The target is a DUF2442 domain-containing protein from Chlorobiaceae.

Target sequence: MKHQFIRVLAVDILDGFSLRVHFDNGTVRKINLEPILYGELYEPLRNHDFFRQVTVDEEVGTIVWPNGADFDPDLLYAWDEHIDAFAAQMHKVEQSQDR

Starting nanobody, numbered sequentially along its chain: EVQLVESGGGLVQAGGSLRLFCAASGFTSSNGLMAWLRQAPGKRREWVADILSDGSTDYADSVKDRFTISRDNAKNTVSLQMNSLKPEDTAIYFCARINELSKGGNVFNEGRYDYWGQGTQVTVSS

Computed backbone of the complex, before any changes:
Amino acid sequence: MKHQFIRVLAVDILDGFSLRVHFDNGTVRKINLEPILYGELYEPLRNHDFFRQVTVDEEVGTIVWPNGADFDPDLLYAWDEHIDAFAAQMHKVEQSQDR
Amino acid sequence: EVQLVESGGGLVQAGGSLRLFCAASGFTSSNGLMAWLRQAPGKRREWVADILSDGSTDYADSVKDRFTISRDNAKNTVSLQMNSLKPEDTAIYFCARINELSKGGNVFNEGRYDYWGQGTQVTVSS
């Protein structure tokens, strides 16, 4: 059974819109955010100077940007399992915002 | 004491291949996060590739699909296979260890790394 709350300890900023996230269980995940950077909260992350301002919020145990954008640590941990569905949902958000 | 020693640099024609090696001592590289960086003339050091403790690898976009980082745990070495070399790959290549005590950082910033080798020169002629 699932039995742990996972917390982010560190984040590396890689090339493009990719991050490398280090978790408190020693696991490391590569996260390419590019497919989901849509909508009012996440589209600002397409500016690379802003993207690089990501930090770890030690109280919540996840990554956060100055505008309040963040991610559930469990989503980051299981990114490969969820990215296709997440990207599809964000594509629907983009279509509703395009005029 | 932690020491990193690079080897395998040299002169190669464009389109050629070269393999760099980094010998680590004073720690087990299989438990560390190891990286290759390079410094071209007149530029700051830039991240090229790294390999994590679980064996996963990441690459700068400029070298993706041409370079391969790997580790030999028995020899405590990290290597960088460089294929399809271009004149813009000309640089001093450094082996470095990622500082695991920090909360991360930009892999392109030299502060992300706590130990460095002396570097090995790679020159790609056109």
């Amino acid at each position: 059974m699932k039995h742990q709350f996972i917390r982010v300890l560190a984040v590396d900023i890689l090339d493009g819109f990719s991050l490398r996230v280090h978790f408190d269980n020693g696991t490391v995940r590569k996260i390419n955010l590019e497919p989901i950077l849509y909508g009012e909260l996440y589209e600002p992350l397409r500016n690379h100077d802003f993207f690089r301002q990501v930090t770890v919020d030690e109280e919540v145990g996840t990554i956060v940007w100055p505008n309040g954008a963040d991610f559930d640590p469990d989503l980051l941990y299981a990114w490969d399992e969820h990215i296709d569905a997440f990207a599809a949902q964000m594509h629907k958000v983009e279509q509703s915002q395009d005029r | 004491e932690v020491q990193l020693v690079e080897s395998g640099g040299g002169l190669v024609q464009a389109g050629g291949s070269l393999r760099l090696f980094c010998a680590a001592s004073g720690f087990t590289s299989s438990n560390g996060l190891m990286a290759w960086l390079r410094q071209a003339p007149g530029k700051r050091r830039e991240w090229v590739a790294d390999i994590l403790s679980d064996g996963s690898t990441d690459y700068a976009d400029s070298v993706k699909d041409r370079f391969t980082i790997s580790r030999d745990n028995a020899k405590n070495t990290v290597s960088l296979q460089m294929n399809s070399l271009k004149p813009e790959d000309t640089a001093i290549y450094f082996c470095a260890r990622i500082n695991e005590l920090s909360k991360g950082g930009n892999v392109f910033n030299e502060g992300r790394y706590d130990y460095w080798g002396q570097g090995t020169q790679v020159t790609v002629s056109s």

Every structure and outcome here is a computed prediction, and nothing has been measured.

## Candidate 1: Glutamate at 104

With glutamate in place of Gly104, in the binder's CDR3 loop, predicted affinity is much lower. The glycine only grazes the target's Ala10, Val11 and Asp12, and the mutant cannot be placed reliably on the target. Crowding or repulsion from Asp12 could be responsible. The starting design remains the template, the best design so far on which each candidate is built.

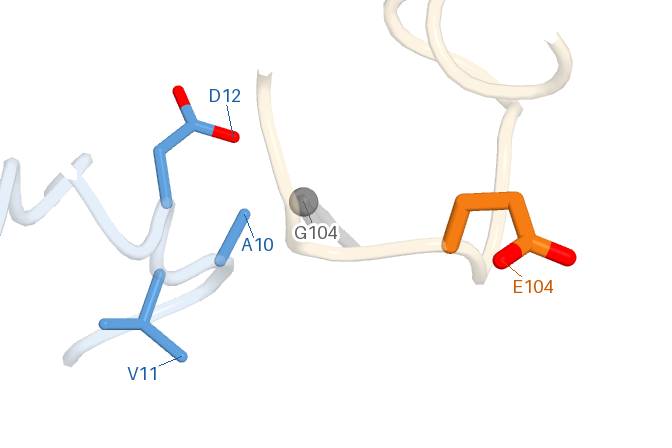
Glutamate (orange) in place of Gly104 (gray), overlaid on the template's pose beside target Ala10, Val11 and Asp12 (blue). These views use one predicted model apiece and draw its polar contacts as dashes; some don't hold up in repeat predictions, and the text doesn't count them.

## Candidate 2: Methionine at 107

Methionine in place of Val107, also in CDR3, gives higher predicted affinity. Both residues rest against the target's Asp12 and form a backbone-to-backbone hydrogen bond with its Ile13. Methionine gives up valine's contact with target Leu14 and gains no new partner, so the contacts do not explain the improvement. This candidate becomes the template.

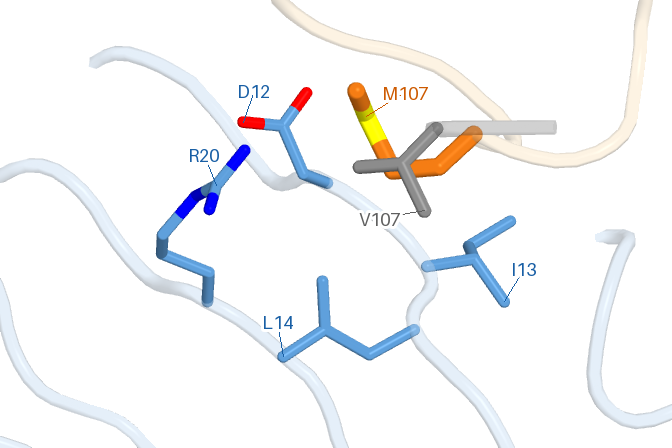
Methionine in place of Val107, with target Asp12, Ile13, Leu14 and Arg20.

## Candidate 3: Glutamine at 103

Putting glutamine in place of Lys103 in CDR3 raises predicted affinity. The lysine forms a salt bridge with the target's Glu58, while its backbone bonds to that of target Val11. Glutamine keeps the backbone bond and still lies against Glu58, but trades the salt bridge for a hydrogen bond. A neutral partner may suit this loop residue because it costs less to draw out of water. The mutation is carried forward.

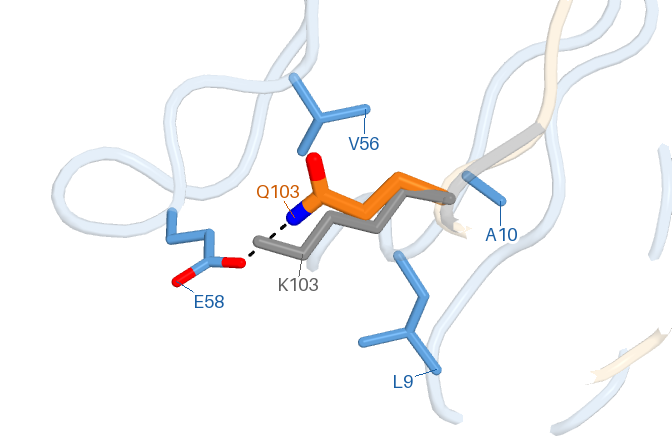
Glutamine in place of Lys103, with target Leu9, Ala10, Val56 and Glu58.

## Candidate 4: Positions 98 and 102

This candidate has leucine in place of Ile98 and threonine in place of Ser102, and its predicted affinity is far lower. In the template, these CDR3 residues just brush the target's Arg20 and Ala10, respectively. Neither replacement holds a consistent contact with the target. Such small losses hardly account for so large a drop, and the blame cannot be divided from this pair alone.

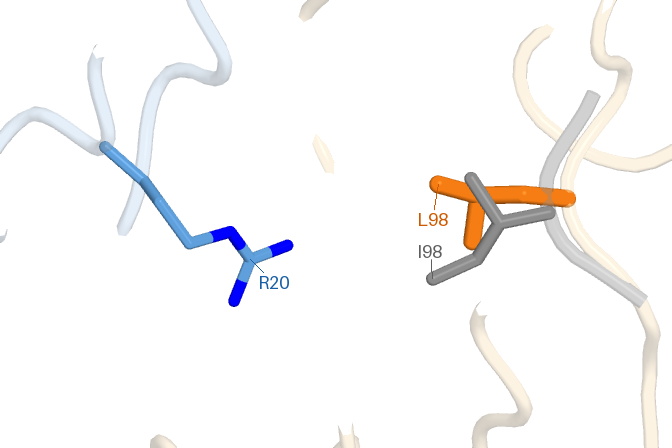
Leucine in place of Ile98, with target Arg20.

## Candidate 5: Valine at 52

Valine in place of Leu52, in CDR2, lowers predicted affinity sharply. The leucine sits against the target's Arg20 and Val28, both on strands, whereas the mutant has no dependable binding position. Valine is also hydrophobic but is one carbon shorter, so it may fail to reach this patch. The template keeps its leucine.

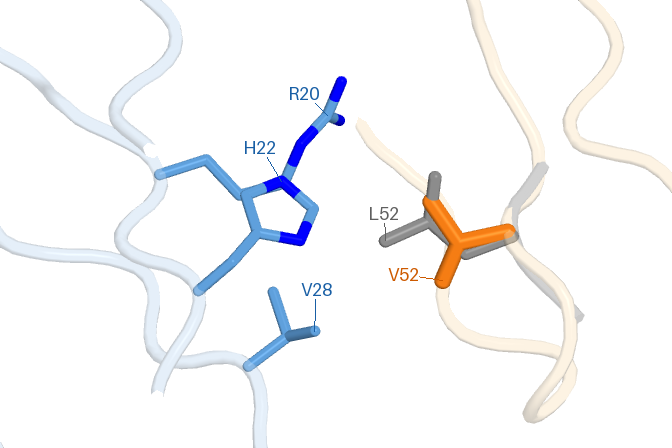
Valine in place of Leu52, overlaid on the template's pose near target Arg20, His22 and Val28.

## Candidate 6: Positions 104 and 105

With isoleucine in place of Gly104 and asparagine in place of Gly105, predicted affinity falls far below the template's. Gly104 makes only glancing contact, but the backbone of Gly105 hydrogen bonds to the target's Asp12 and to the backbones of Val11 and Ile13. The mutant complex is too uncertain to interpret. Added side chains could hinder this close approach to the target strand, although the two mutations are not separated here.

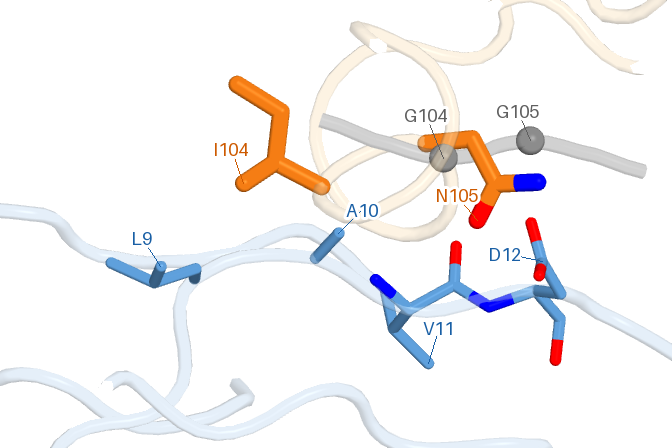
Isoleucine in place of Gly104 and asparagine in place of Gly105, overlaid on the template's pose along target Leu9, Ala10, Val11 and Asp12.

## Candidate 7: Alanine at 106

Alanine in place of Asn106 leaves predicted affinity much lower. The asparagine, in the middle of CDR3, leans on the target's Ile13, and without it no convincing arrangement of the two proteins emerges. Trimming the side chain to a methyl group may remove useful packing, or a polar group that helps shape the loop.

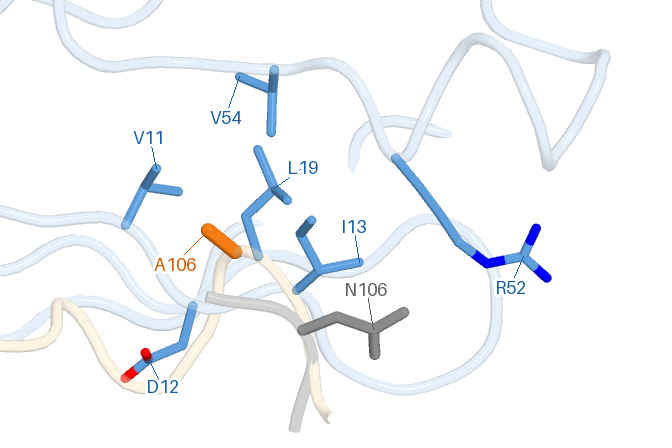
Alanine in place of Asn106, overlaid on the template's pose among target residues including Asp12, Ile13 and Arg52.

## Candidate 8: Tyrosine at 104

Next comes tyrosine in place of Gly104, and predicted affinity is far lower. Where the glycine skims the target strand from Ala10 to Asp12, the tyrosine's contacts cannot be assigned with confidence. Tyrosine is uncharged, so repulsion cannot be the whole story at this position. Lack of room, or a need for glycine's flexible backbone, would fit both this result and the glutamate one.

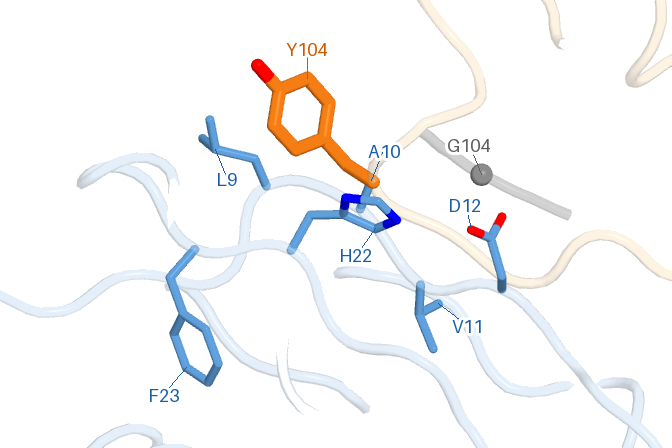
Tyrosine in place of Gly104, overlaid on the template's pose with target Leu9 through Asp12, His22 and Phe23.

## Candidate 9: Proline at 107

Proline in place of Met107 brings a steep fall in predicted affinity. The methionine lies against the target's Asp12 and shares a backbone hydrogen bond with Ile13, while the proline mutant's placement is unresolved. Proline has no amide hydrogen to donate and its ring restricts the backbone, so it probably pairs poorly with the target strand. Met107 stays.

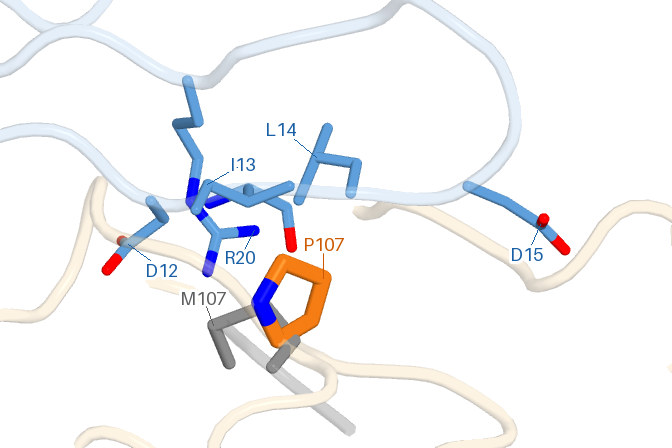
Proline in place of Met107, overlaid on the template's pose with target Asp12 through Asp15 and Arg20.

## Candidate 10: Positions 104 and 108

Lysine in place of Gly104, together with leucine in place of Phe108, gives much lower predicted affinity. In the template, Gly104 lightly touches the target strand and Phe108 rests on the target's Asp15. The candidate yields no trustworthy complex. It adds bulk at one CDR3 site and removes an aromatic ring at another, and either change could contribute.

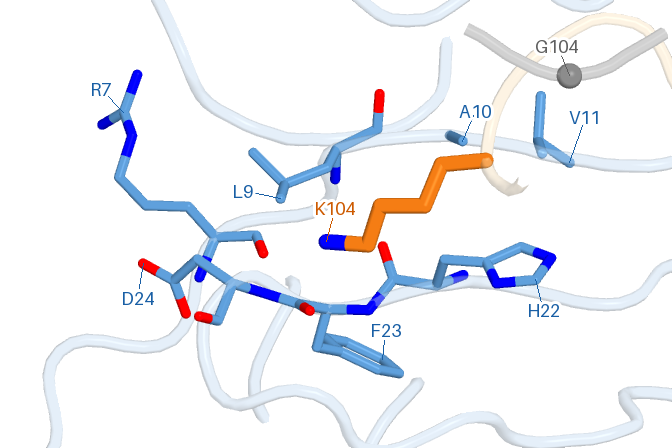
Lysine in place of Gly104, overlaid on the template's pose among target residues including Leu9, Ala10, Val11 and Asp24.

## Candidate 11: Valine at 103

When the binder has valine in place of Gln103, predicted affinity is far lower. Glutamine hydrogen bonds to the target's Glu58 and, through its backbone, to Val11, but what valine touches is uncertain. Both lysine and glutamine offer a long side chain with a polar tip. Short, nonpolar valine offers Glu58 nothing comparable, which may explain the loss.

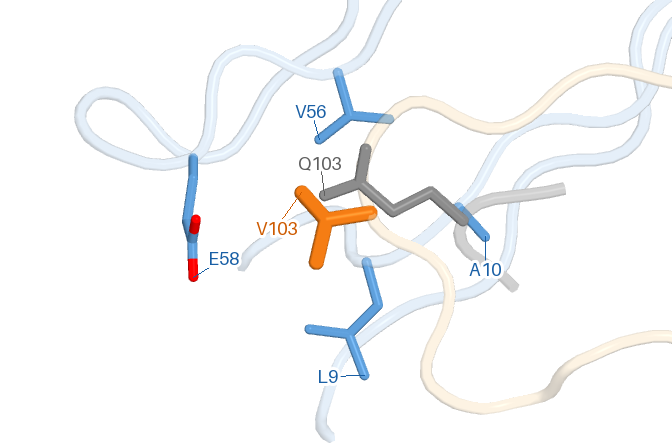
Valine in place of Gln103, with target Leu9, Ala10, Val56 and Glu58.

## Candidate 12: Serine at 104

Serine in place of Gly104 lowers predicted affinity by a wide margin. The glycine's faint contacts with target Ala10, Val11 and Asp12 give way to a poorly defined complex. Since serine is small, the result suggests that almost any side chain is unwelcome here. The loop may need a backbone bend that only glycine makes easily.

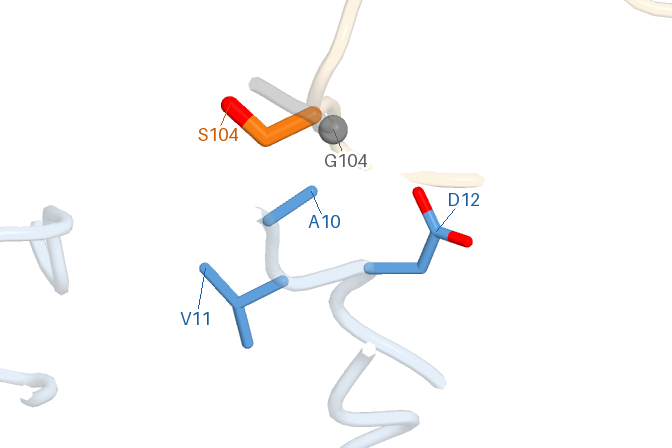
Serine in place of Gly104, with target Ala10, Val11 and Asp12.

## Candidate 13: Lysine at 104

Here lysine in place of Gly104 is the only mutation, and predicted affinity is again much lower. A positive charge might seem a match for the target's Asp12, which the glycine brushes, yet no clear binding mode appears. The lysine alone is enough for a loss like that of candidate 10, leaving the effect of leucine at binder position 108 unknown.

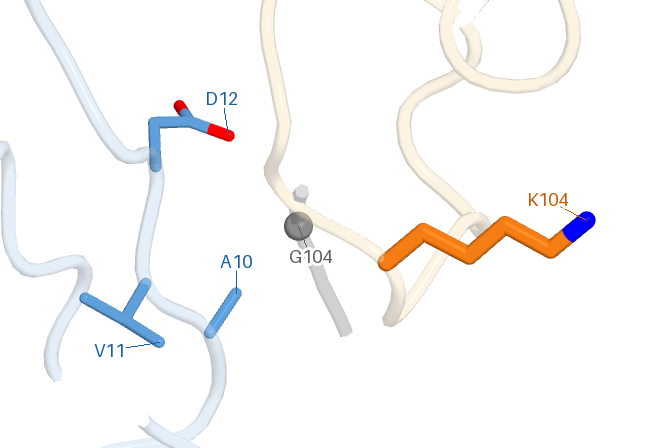
Lysine in place of Gly104, overlaid on the template's pose beside target Ala10, Val11 and Asp12.

## Candidate 14: Positions 50 and 105

Combining glycine in place of Asp50 with leucine in place of Gly105 sends predicted affinity far lower. Asp50, in CDR2, forms a salt bridge with the target's Arg20, and Gly105 ties the CDR3 backbone to target Val11, Asp12 and Ile13. The mutant cannot be positioned with any certainty. A lost charge pair and a crowded strand are both plausible causes, and this candidate cannot tell them apart.

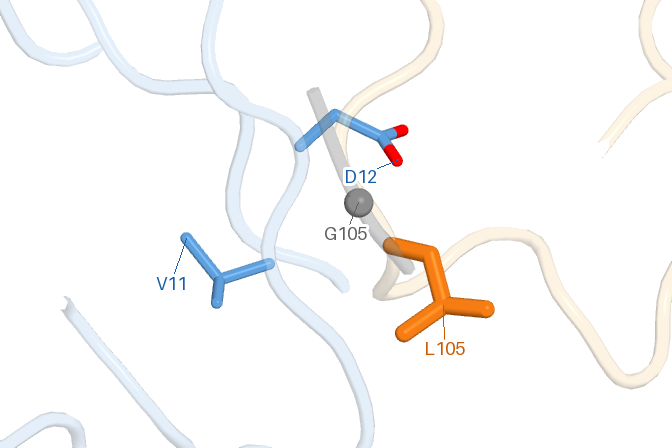
Leucine in place of Gly105, overlaid on the template's pose beside target Val11 and Asp12.

## Candidate 15: Leucine at 98

On its own, leucine in place of Ile98 makes predicted affinity much lower. The isoleucine scarcely reaches the target's Arg20, and the mutant gives no reliable picture of the interface, so direct contacts explain little. Isoleucine branches closer to the backbone than leucine and may support the shape of CDR3. This mutation could account for candidate 4 without any help from the threonine.

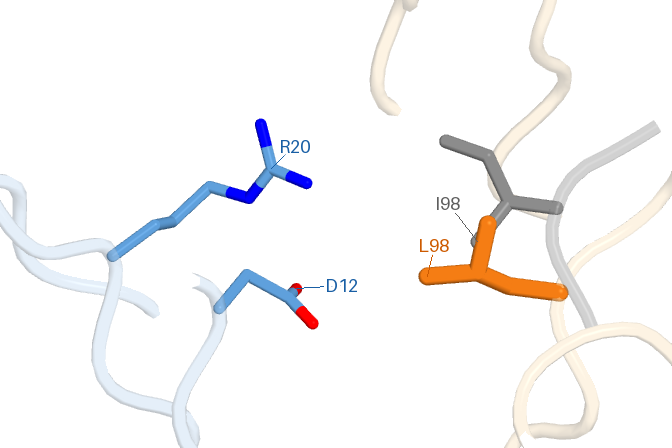
Leucine in place of Ile98, with target Asp12 and Arg20.

## Candidate 16: Lysine at 112

With lysine in place of Arg112 in CDR3, predicted affinity is lower. Either residue forms a salt bridge with the target's Asp12, but contacts shift elsewhere. The binder's Gln103 loses its hydrogen bonds to target Val11 and Glu58, and its Leu52 leaves target Val28, while its Asp58 gains packing against target Lys30. Arginine's broader charged group may hold the interface in better alignment, and the template retains it.

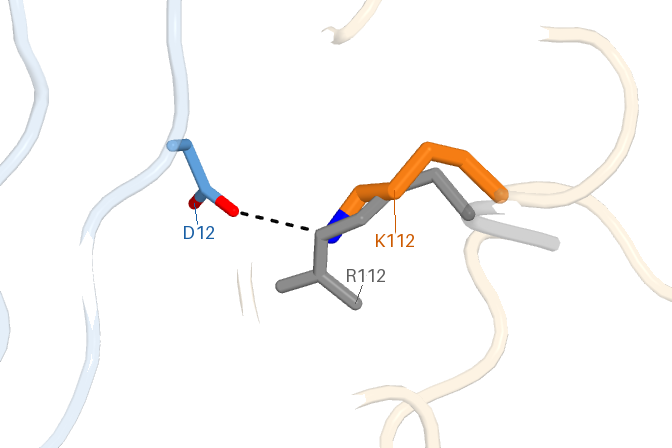
Lysine in place of Arg112, with target Asp12.

## Candidate 17: Positions 52 and 106

This candidate pairs isoleucine in place of Leu52 with aspartate in place of Asn106, and predicted affinity is higher. Isoleucine covers the target's Arg20 and Val28 as leucine does. Aspartate keeps asparagine's contact with target Ile13 and adds packing and a salt bridge with Arg52, on a target helix. The new charge pair is a plausible source of the gain, but neither mutation is tested alone. Both enter the template.

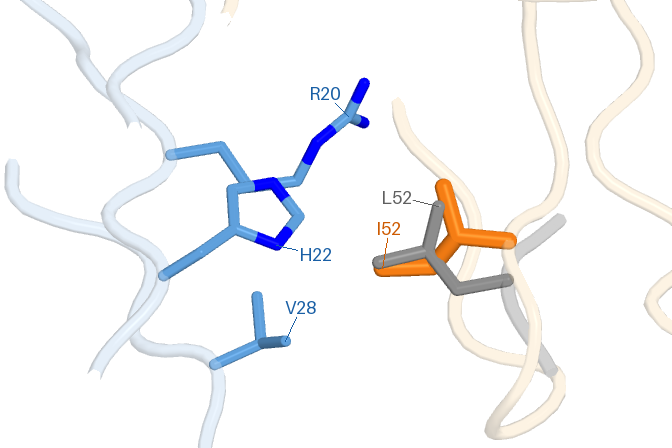
Isoleucine in place of Leu52, with target Arg20, His22 and Val28.

## Candidate 18: Aspartate at 52

Aspartate in place of Ile52 in CDR2 results in lower predicted affinity. The isoleucine's packing against target Arg20 and Val28 disappears, and aspartate finds no lasting partner despite the arginine's opposite charge. A like-charge approach between binder Lys64 and target Lys30 also goes, without offsetting the loss. The patch seems to prefer a sufficiently large hydrophobic residue, though the contacts do not explain why valine's earlier drop is steeper. Ile52 stays.

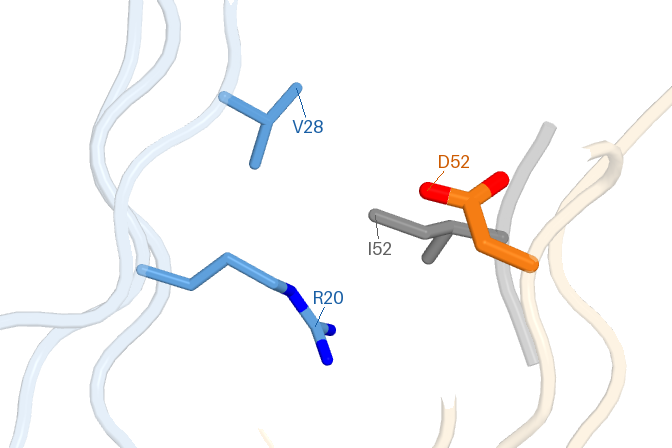
Aspartate in place of Ile52, with target Arg20 and Val28.

## What the predictions favor

The best design is candidate 17, which differs from the start by Ile52, Gln103, Asp106 and Met107. Its predicted affinity is much higher than the starting nanobody's, and its interface is modelled with moderate confidence.

Final sequence: EVQLVESGGGLVQAGGSLRLFCAASGFTSSNGLMAWLRQAPGKRREWVADIISDGSTDYADSVKDRFTISRDNAKNTVSLQMNSLKPEDTAIYFCARINELSQGGDMFNEGRYDYWGQGTQVTVSS

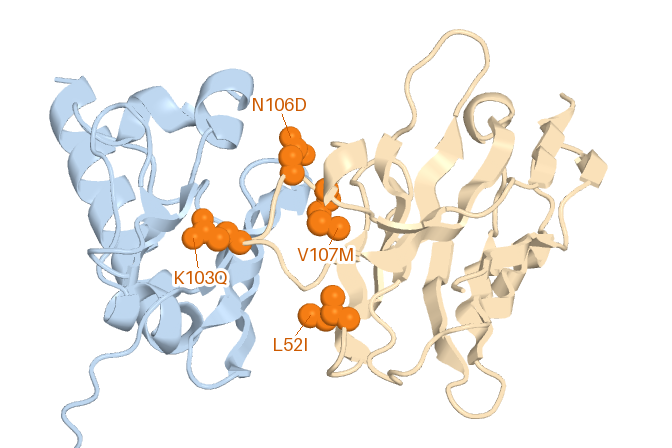
The whole final complex, with the target pale blue, the binder pale orange and the side chains that differ from the start as orange spheres.

The predictions favor a CDR3 that pairs its backbone with the target strand from Val11 to Ile13, using binder positions 103, 105 and 107. Along this stretch, they prefer glutamine at 103 to meet target Glu58, and methionine at 107. Glycine at 104 beats every replacement tried, despite its slight contact. Gly105 also looks worth keeping for its backbone bonds, although it is only mutated in pairs.

Around that core, the favored design matches the target's charges. Binder Asp50 and Asp58 engage target Arg20, with Asp58 also reaching Lys30. Binder Asp106 meets target Arg52, and arginine at 112 serves better than lysine opposite target Asp12. Nonpolar side chains supply packing: isoleucine or leucine at 52 against target Arg20 and Val28, framework Trp47 against target Leu14, and Phe108 against target Asp15.

The changes to avoid are a side chain at 104, proline at 107, valine at 103, alanine at 106, and valine or aspartate at 52. Even leucine in place of Ile98 sharply lowers predicted affinity, so a CDR3 residue that hardly meets this target should not be assumed free to change.